# Fitting an antibody to holo-[acyl-carrier-protein] synthase

How can a binder cover small oily patches when they lie among charged side chains and exposed backbone? Burying hydrocarbon is favorable, but polar groups stripped of water need new partners. This site on holo-[acyl-carrier-protein] synthase, built from helices and their connecting loops, poses that problem to an antibody Fv. Every structure and binding outcome here comes from computation, not experiment.

Target sequence: MIKGIGIDIIEVVRIKKAVEKNSRFLQRIFTENEIKYFEENSLQTVSIAGNFAAKEAVVKALGTGLRAFSWTEMEIQRNSLGKPSVVLYGRAKRVAETLGVHQMLITISHSKDYAVAQAIALENLQPIKGSVEIYENCK

Starting antibody: VH: EVQLVQSGAEVKKPGASVKVSCKASGYTKTLGTIHWVRQAPGQGLEWIGGIWATWKIPVYRRKFQGRVTMTADTSTSTVYMELSSLRSEDTAVYYCAREGYSGGFDVWGQGTLVTVSS VL: DVQVTQSPSSLSASVGDRVTITCRSSQSLEDDNGKNYLSWYLHKPGKAPQLLIYEASKRASGVPDRFSGSGSGTDFTLTISSLQPEDFATYYCMQMLNWPVTFGQGTKVEIK

The predicted pose of the binder on its target:
Amino acid sequence: MIKGIGIDIIEVVRIKKAVEKNSRFLQRIFTENEIKYFEENSLQTVSIAGNFAAKEAVVKALGTGLRAFSWTEMEIQRNSLGKPSVVLYGRAKRVAETLGVHQMLITISHSKDYAVAQAIALENLQPIKGSVEIYENCK
Amino acid sequence: EVQLVQSGAEVKKPGASVKVSCKASGYTKTLGTIHWVRQAPGQGLEWIGGIWATWKIPVYRRKFQGRVTMTADTSTSTVYMELSSLRSEDTAVYYCAREGYSGGFDVWGQGTLVTVSS
Amino acid sequence: DVQVTQSPSSLSASVGDRVTITCRSSQSLEDDNGKNYLSWYLHKPGKAPQLLIYEASKRASGVPDRFSGSGSGTDFTLTISSLQPEDFATYYCMQMLNWPVTFGQGTKVEIK
């Protein structure tokens, strides 16, 4: 069951401007693990903008605004194939649980000048209906 | 561990420019954010600016805006600070320092003395 | 610009003494996550500065436990619980919540 959907688009140049304006911009938005990942993989600012847009989309999918938790309580991770996912911590995790959100799906796309991300908040962590015989063991 | 090794001392005349290098050694990951701090004789520490080495985004203290340029060469793990239109009050020891993730400068270069005299 | 002001400018103390240095910021150094972006450095002539404390109260790696930091918001303190001969130096606080990064004027600790 879809509990919420969020989308965000951001100009890539906004990352450079934000960093120039605020000494703690990256540290306030991204976890240490995310910053290490950006640096170790020499990610371009367009990819960083994508991760920021993904966090905005997650907030919008939850529908609570950022008053309930901080940016660093959301962590965008990538598996060995580069597929993005989000992990929620602390208050962000508790807000999601209170709303009945047990899974968050994200996707990120970008061009030269823009990054866009979408998030889908899901209630159900169980397999899709129609394949239930095996999954009925997951009481 | 990480070490930052700076270029050697320089003697310059007023009006000239100086370019100080800061090279990371001792490990292979990344430079992160490198800051430049100076200490003039008898003075405290003064921040000049910093650069996110991977993305080559510099930020300068307003006092130095227009006279300072910071650059990074990630292929050699080296950052540079160039200060132009030198004056006698620019005589100082110049340090590079790496920013830790929590905002402290956890690794410092050995310092580069720049002397500006006629 | 955020100004940070240290007190005292200098002090003399004996080995074994408790030393306290304060740093006051013109603006709060606490971010939205409750972290305080204030750090402390030790600087000896002819040597590079050395990080002692970050996030107001956390000791950097390899720093002896006689060094401690406390405070939040605008008022911060560095304490050396039992001064050692190697501790005479100039100490600086630094804020990095806002551009430009700013240092205190320094506190020279002399051993008598």
């Amino acid at each position: 069951m879809i509990k919420g959907i969020g989308i965000d688009i951001i100009e890539v140049v906004r990352i450079k401007k934000a960093v120039e304006k605020n000494s703690r911009f990256l540290q306030r938005i991204f976890t240490e693990n995310e910053i290490k990942y950006f640096e170790e993989n020499s990610l371009q600012t367009v990819s960083i903008a994508g991760n920021f847009a993904a966090k905005e989309a997650v907030v919008k999918a939850l529908g609570t605004g950022l008053r309930a938790f901080s940016w660093t309580e959301m962590e965008i991770q990538r598996n060995s194939l580069g597929k993005p996912s989000v992990v929620l911590y602390g208050r962000a995790k508790r807000v999601a649980e209170t709303l009945g959100v047990h899974q968050m799906l994200i996707t990120i796309s970008h061009s030269k000048d823009y990054a866009v991300a979408q998030a889908i908040a899901l209630e159900n962590l169980q397999p899709i209906k129609g394949s239930v015989e095996i999954y009925e063991n997951c009481k | 561990e990480v070490q930052l090794v700076q270029s050697g001392a320089e003697v310059k005349k007023p009006g000239a420019s100086v370019k100080v290098s800061c090279k990371a050694s001792g490990y292979t990951k990344t430079l992160g954010t490198i800051h430049w701090v100076r200490q003039a004789p008898g003075q405290g520490l003064e921040w000049i600016g910093g650069i996110w080495a991977t993305w080559k985004i510099p930020v300068y203290r307003r006092k130095f805006q227009g006279r300072v340029t910071m650059t990074a060469d990630t292929s050699t793990s080296t950052v540079y600070m160039e200060l132009s239109s030198l004056r006698s009050e620019d005589t100082a020891v110049y340090y590079c320092a790496r920013e830790g993730y929590s905002g402290g400068f956890d690794v410092w270069g050995q310092g580069t003395l720049v002397t500006v005299s006629s | 610009d955020v100004q940070v002001t240290q007190s005292p400018s200098s002090l003399s103390a004996s080995v074994g003494d408790r030393v306290t240095i304060t740093c006051r910021s013109s603006q709060s150094l606490e971010d939205d996550n409750g972290k305080n972006y204030l750090s402390w450095y030790l600087h000896k002539p002819g040597k590079a500065p050395q990080l002692l404390i970050y996030e107001a109260s956390k000791r950097a790696s390899g720093v002896p436990d006689r060094f401690s930091g406390s405070g939040s918001g605008t008022d911060f303190t560095l304490t050396i619980s039992s001064l050692q001969p190697e501790d005479f130096a100039t100490y600086y606080c630094m804020q990095m919540l806002n551009w430009p990064v700013t240092f205190g004027q320094g506190t020279k600790v002399e051993i008598k």

The prefixes H: and L: mark the antibody's heavy and light chains, and unprefixed residues belong to the target. Numbering runs sequentially along each chain. Each variant is built from and compared with the current lead, initially the starting antibody.

## 1. H:W52Y

H:W52, in CDR-H2, rests against V19 and L26. Would a tyrosine variant bind less well than the current lead?

Result: No, it is predicted to bind far better, and becomes the current lead. Tyrosine keeps the V19 contact, while packing on L26 drops away, as does that of H:V59 on E20. The smaller ring may fit more easily, but the contacts do not explain the gain.

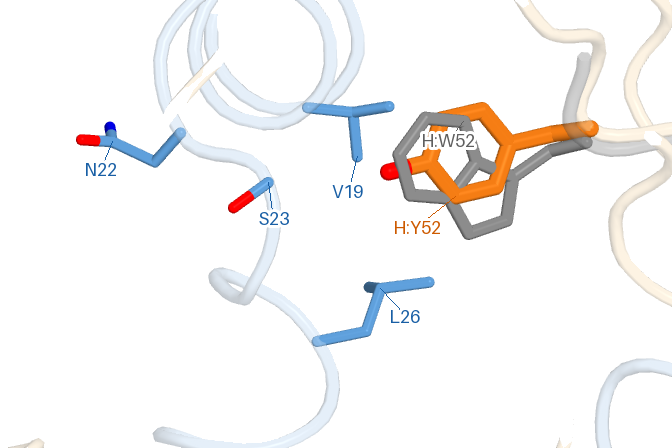
H:W52Y beside V19, N22, S23 and L26, with the old side chain gray, the new one orange and target residues blue. Only one of the repeated predictions is pictured each time, with dashes for its possible hydrogen bonds; the text counts only contacts that most of the models share.

## 2. H:K29D, H:V59Y and L:M96W

H:K29 in CDR-H1 lies against E40, H:V59 in CDR-H2 grazes V19 and E20, and the backbone of L:M96 in CDR-L3 hydrogen-bonds to S23. True or false: these replacements would cost binding.

Result: True. Predicted binding falls steeply, no reliable pose emerges, and the lead stands. Aspartate may repel E40, or the larger rings may crowd the interface, but their effects cannot be separated.

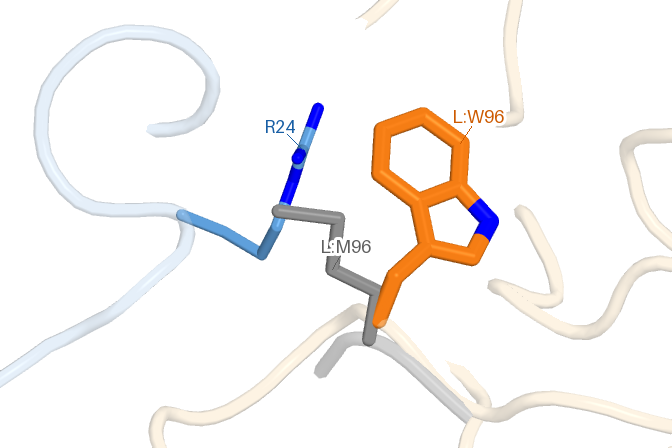
L:M96W near R24, with the variant overlaid on the earlier design's pose.

## 3. L:M96N

Here L:M96, with its backbone bond to S23, is replaced alone. Which way does binding move with asparagine?

Result: Sharply downward in the prediction, so methionine stays. The model cannot place this variant confidently. Asparagine offers the same backbone groups, suggesting that methionine's flexible, nonpolar side chain helps seat the loop.

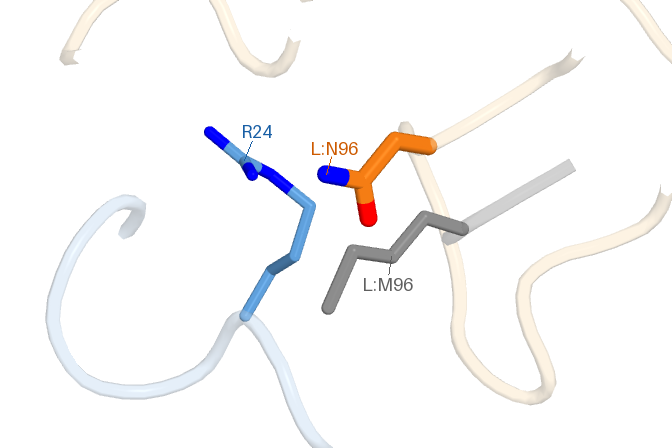
L:M96N beside R24.

## 4. H:W55Y

H:W55 in CDR-H2 nestles among L26, E39, Q44, T45 and I48 and hydrogen-bonds to the L43 backbone. Does a tyrosine variant bind more tightly than the current lead?

Result: No, it is modelled to bind less tightly and is dropped. Tyrosine retains only the I48 contact, and the salt bridge from L:D32 to R28 also disappears. Its ring may suit this patch poorly.

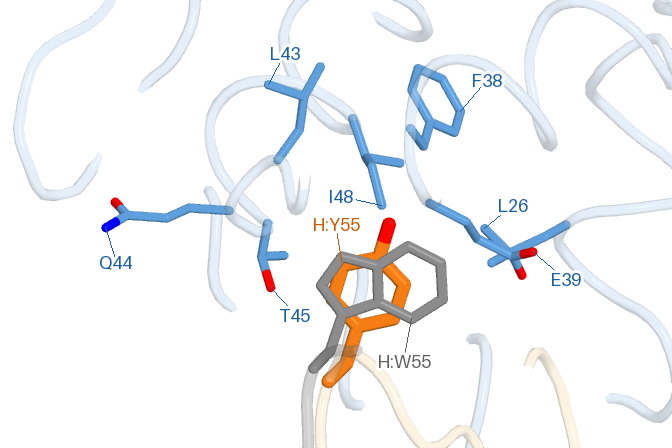
H:W55Y among L26, E39, L43, Q44, T45 and I48.

## 5. H:Y52V, H:V59I and L:N33E

H:Y52 sits against V19, H:V59 brushes V19 and E20, and L:N33 in CDR-L1 skims R28, S70 and T72. Will these replacements let the antibody engage more strongly?

Result: No, far less strongly by computation, with no dependable pose. The lead is unchanged. Losing the ring at H:52 is a plausible cause, but no replacement is isolated.

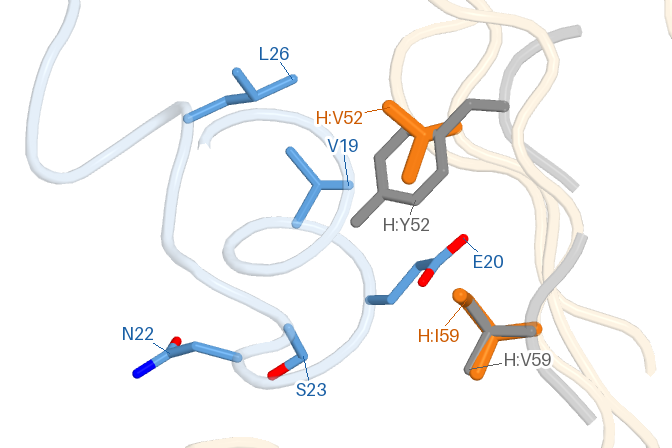
H:Y52V and H:V59I near V19, E20 and L26.

## 6. L:Y37F

L:Y37 in CDR-L1 leans on R24, and phenylalanine removes only its hydroxyl. Is that bad news for binding?

Result: Yes, predicted binding suffers, and tyrosine stays. Phenylalanine still meets R24, so the contacts leave the loss unexplained. The hydroxyl may suit the polar surroundings of the arginine.

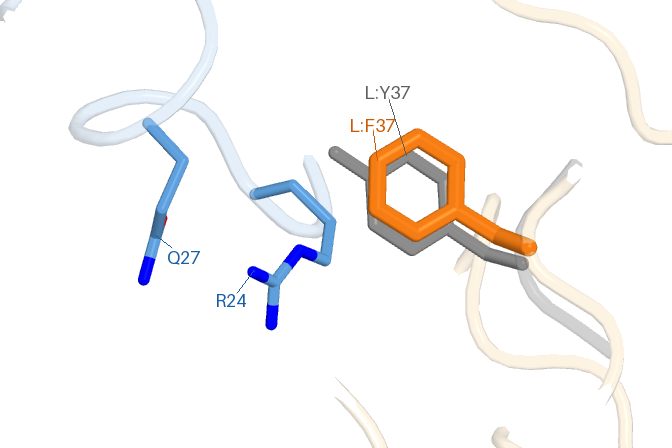
L:Y37F beside R24 and Q27.

## 7. H:I57R

H:I57 in CDR-H2 lies along K16 and E20. Would an arginine variant bind less well than the current lead?

Result: Yes, far less well in the model, and it is set aside without a trustworthy pose. Although arginine could pair with E20, it may repel K16 and give up isoleucine's fit against the hydrocarbon stems of both residues.

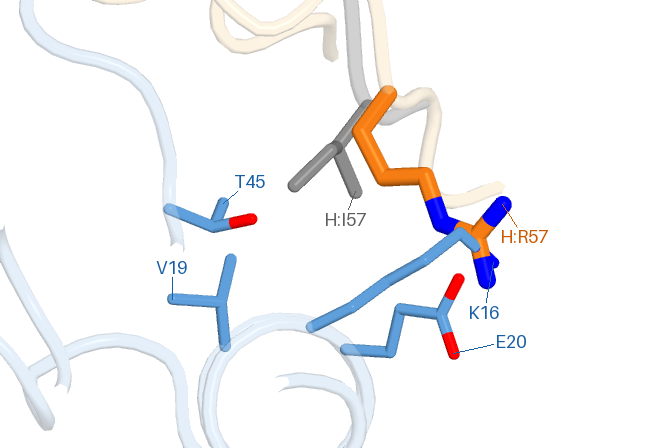
H:I57R overlaid on the earlier design's pose, near K16, V19, E20 and T45.

## 8. H:T54Y

H:T54 in CDR-H2 contacts the loop residue S42. True or false: tyrosine here would cost some binding.

Result: True, computed binding declines, and threonine remains. Tyrosine meets E39 instead, H:T30 loses E40, and the backbones of L:L97 and L:N98 lose their bonds to S23. Changes across both chains suggest that the bulky ring shifts the whole antibody.

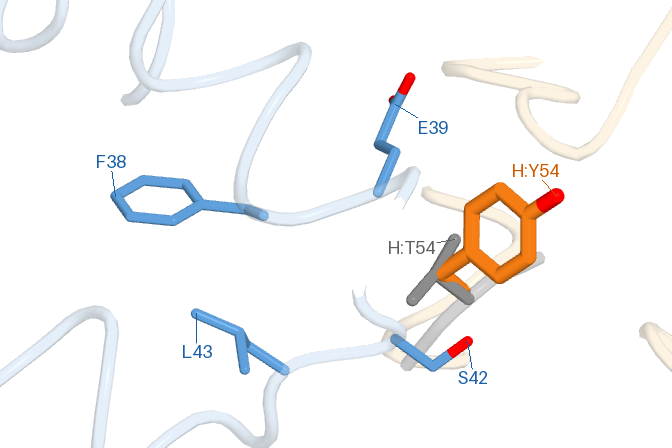
H:T54Y with F38, E39, S42 and L43.

## 9. H:G32H

H:G32 in CDR-H1 only just reaches E39. In which direction does binding move with histidine?

Result: Downward, the model predicts, so glycine is kept. Histidine's contact with E39 is equally marginal and offers no explanation. The loop may depend on glycine's small size or backbone freedom.

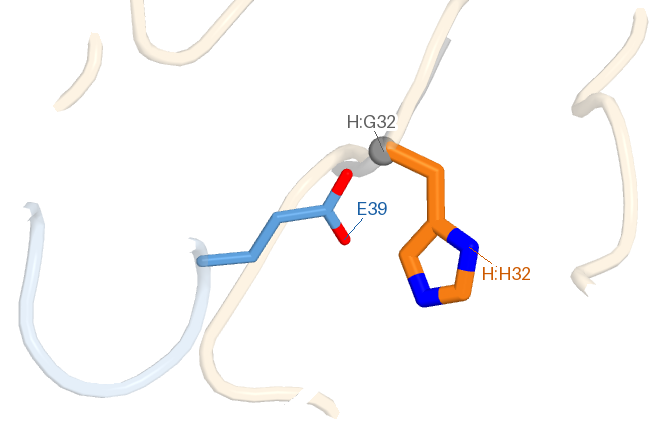
H:G32H beside E39.

## 10. H:Y52S, H:W55I and H:P58N

Within CDR-H2, H:Y52 touches V19, H:W55 covers the patch around L26 and I48, and H:P58 grazes E20. Does this variant bind more tightly than the current lead?

Result: No, it is predicted to bind far less tightly and is discarded. Its placement is uncertain. Removing both aromatic side chains and a stiffening proline may disrupt the loop, though no single replacement can be blamed.

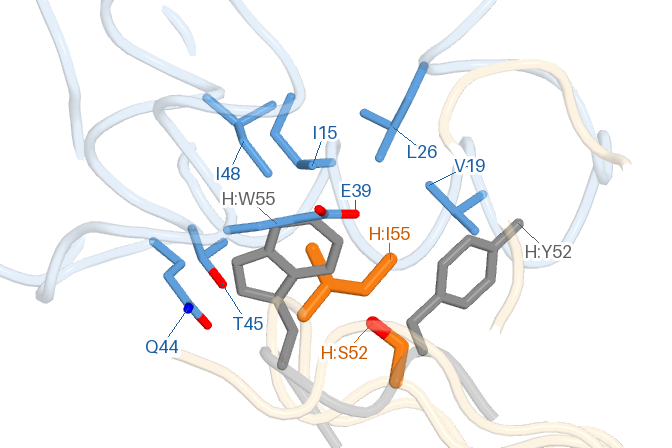
H:W55I and H:Y52S near V19, L26, E39, T45 and I48.

## 11. L:D32Y

L:D32 in CDR-L1 forms a salt bridge with R28. Will tyrosine let the antibody engage more strongly?

Result: No, about as strongly in the prediction, and the lead holds. Tyrosine hydrogen-bonds to the R28 backbone and rests on S70 and W71. The L:L97 backbone switches from S23 to R28, while L:N98 loses its S23 bond. Gains and losses appear to cancel.

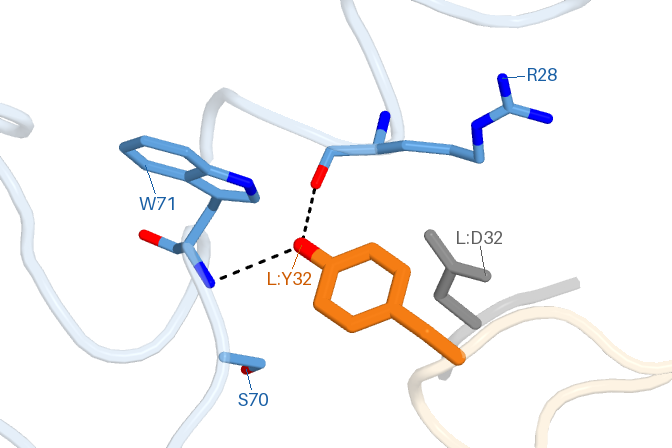
L:D32Y with R28, S70 and W71.

## 12. L:L97D

L:L97 in CDR-L3 bonds to S23 through its backbone. Is trading leucine for aspartate bad news for binding?

Result: No, good news: predicted binding rises greatly, and this variant becomes the current lead. Aspartate keeps the S23 bond and forms a salt bridge with R28, which L:D32 gives up. An acid probably suits this basic neighborhood better than leucine does, though a relocated bridge may not explain the whole gain.

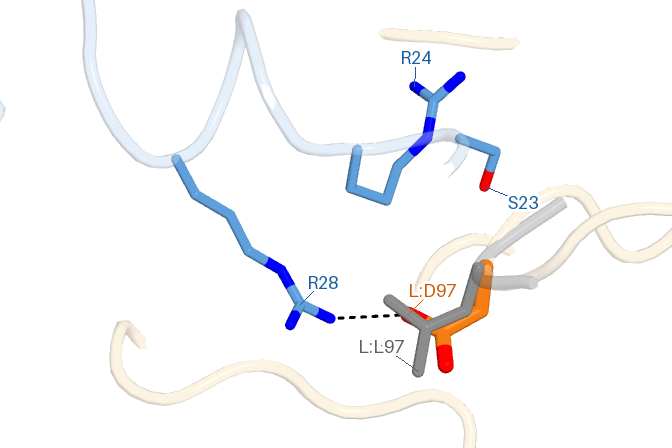
L:L97D beside S23, R24 and R28.

## 13. L:N33D

L:N33 sits at the interface edge, lightly touching S70 and T72. Would an aspartate variant bind less well?

Result: No, it is expected to bind about as well, and the lead is unchanged. Aspartate brushes the same residues and R91, apparently too loosely for its charge to matter.

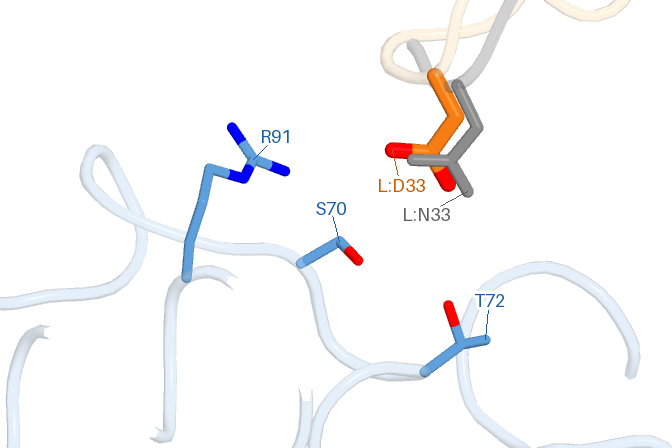
L:N33D near S70, T72 and R91.

## 14. H:W55V

In the current lead, H:W55 contacts L26, F38, E39, Q44, T45 and I48 and bonds to the L43 backbone. True or false: valine would cost binding.

Result: False; modelled binding is retained, although the lead keeps tryptophan. Valine merely skims T45 and I48, and H:T54 loses S42, H:I57 loses E20, and L:M96 loses its backbone bond to R24. However, the backbones of H:L31 and H:G32 now bond to E39, and H:Y52 bonds to the R24 backbone. A small residue may permit a compensating shift that tyrosine, tried on an earlier lead, does not.

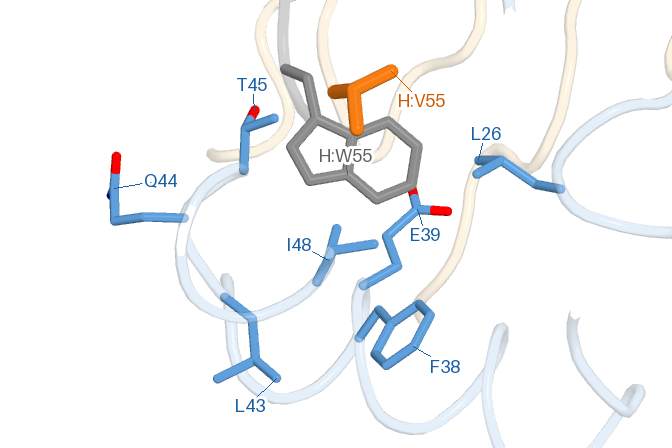
H:W55V among L26, F38, E39, L43, Q44, T45 and I48.

## 15. H:D106P, L:N33D and L:N98Y

H:D106 in CDR-H3 has no lasting target contact, L:N33 grazes S70 and T72, and the backbone of L:N98 in CDR-L3 bonds to S23. Which way does binding move when all are replaced?

Result: Upward in the prediction, making this the current lead. H:P106 makes no steady contact, L:D33 brushes S70, and L:Y98 keeps the backbone bond, while L:D97 loses its bridge to R28. These contacts do not explain the gain. Since L:N33D alone is neutral, the other replacements or the combination probably matter, perhaps by shaping the loops.

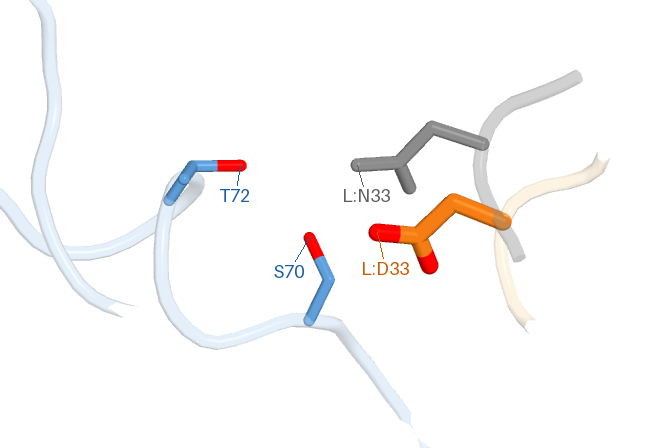
L:N33D beside S70 and T72.

## 16. H:T54K, H:Y101F and L:D97W

H:T54 touches E39 and S42, H:Y101 in CDR-H3 rests on E32 and I35, and the L:D97 backbone bonds to S23. Will these replacements strengthen engagement?

Result: No, computed binding is far weaker, no credible pose emerges, and the lead stands. Losing the acid at L:97 and enlarging H:54 both fit earlier results as causes, but neither is isolated here.

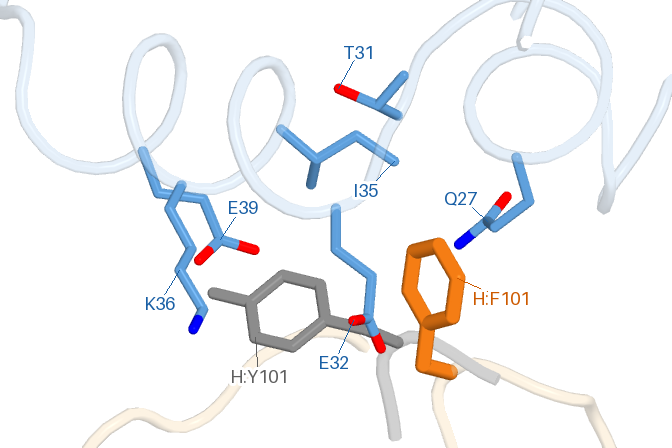
H:Y101F near Q27, E32, I35 and E39.

## What this target wants from a binder

Variant 15 is the best overall and is predicted to bind far better than the start, with a confidently modelled interface. It carries H:W52Y, H:D106P, L:N33D, L:L97D and L:N98Y.

Final sequence: VH: EVQLVQSGAEVKKPGASVKVSCKASGYTKTLGTIHWVRQAPGQGLEWIGGIYATWKIPVYRRKFQGRVTMTADTSTSTVYMELSSLRSEDTAVYYCAREGYSGGFPVWGQGTLVTVSS VL: DVQVTQSPSSLSASVGDRVTITCRSSQSLEDDDGKNYLSWYLHKPGKAPQLLIYEASKRASGVPDRFSGSGSGTDFTLTISSLQPEDFATYYCMQMDYWPVTFGQGTKVEIK

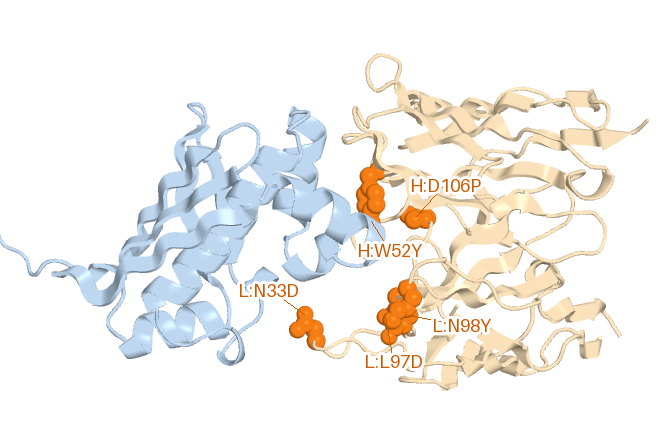
The final complex, with the target pale blue, the antibody pale orange and side chains that differ from the start as orange spheres.

On the heavy chain, the predictions favor tyrosine over tryptophan at H:52 against V19 and L26, isoleucine at H:57 along K16, V19 and E20, and compact residues at H:54 and H:32. Tryptophan at H:55 covers the patch around I48, although valine can do about as well with rearranged contacts. In CDR-H3, H:E99 pairs with R24 and H:Y101 covers E32 and I35, but neither is tested alone.

On the light chain, they favor methionine at L:96 and tyrosine at L:37 against R24, and aspartate at L:97 near R28. CDR-L3 holds S23 through its backbone, while L:W99, never varied, bonds to the backbone of V19 and E20. L:32 tolerates tyrosine, and L:33 accepts aspartate.

The predictions argue against arginine at H:57, tyrosine at H:54 or H:55, histidine at H:32, asparagine at L:96 and phenylalanine at L:37. Overall, they favor well-sized, uncharged side chains on the oily patches, with acids and backbone hydrogen bonds facing the stretch from S23 to R28.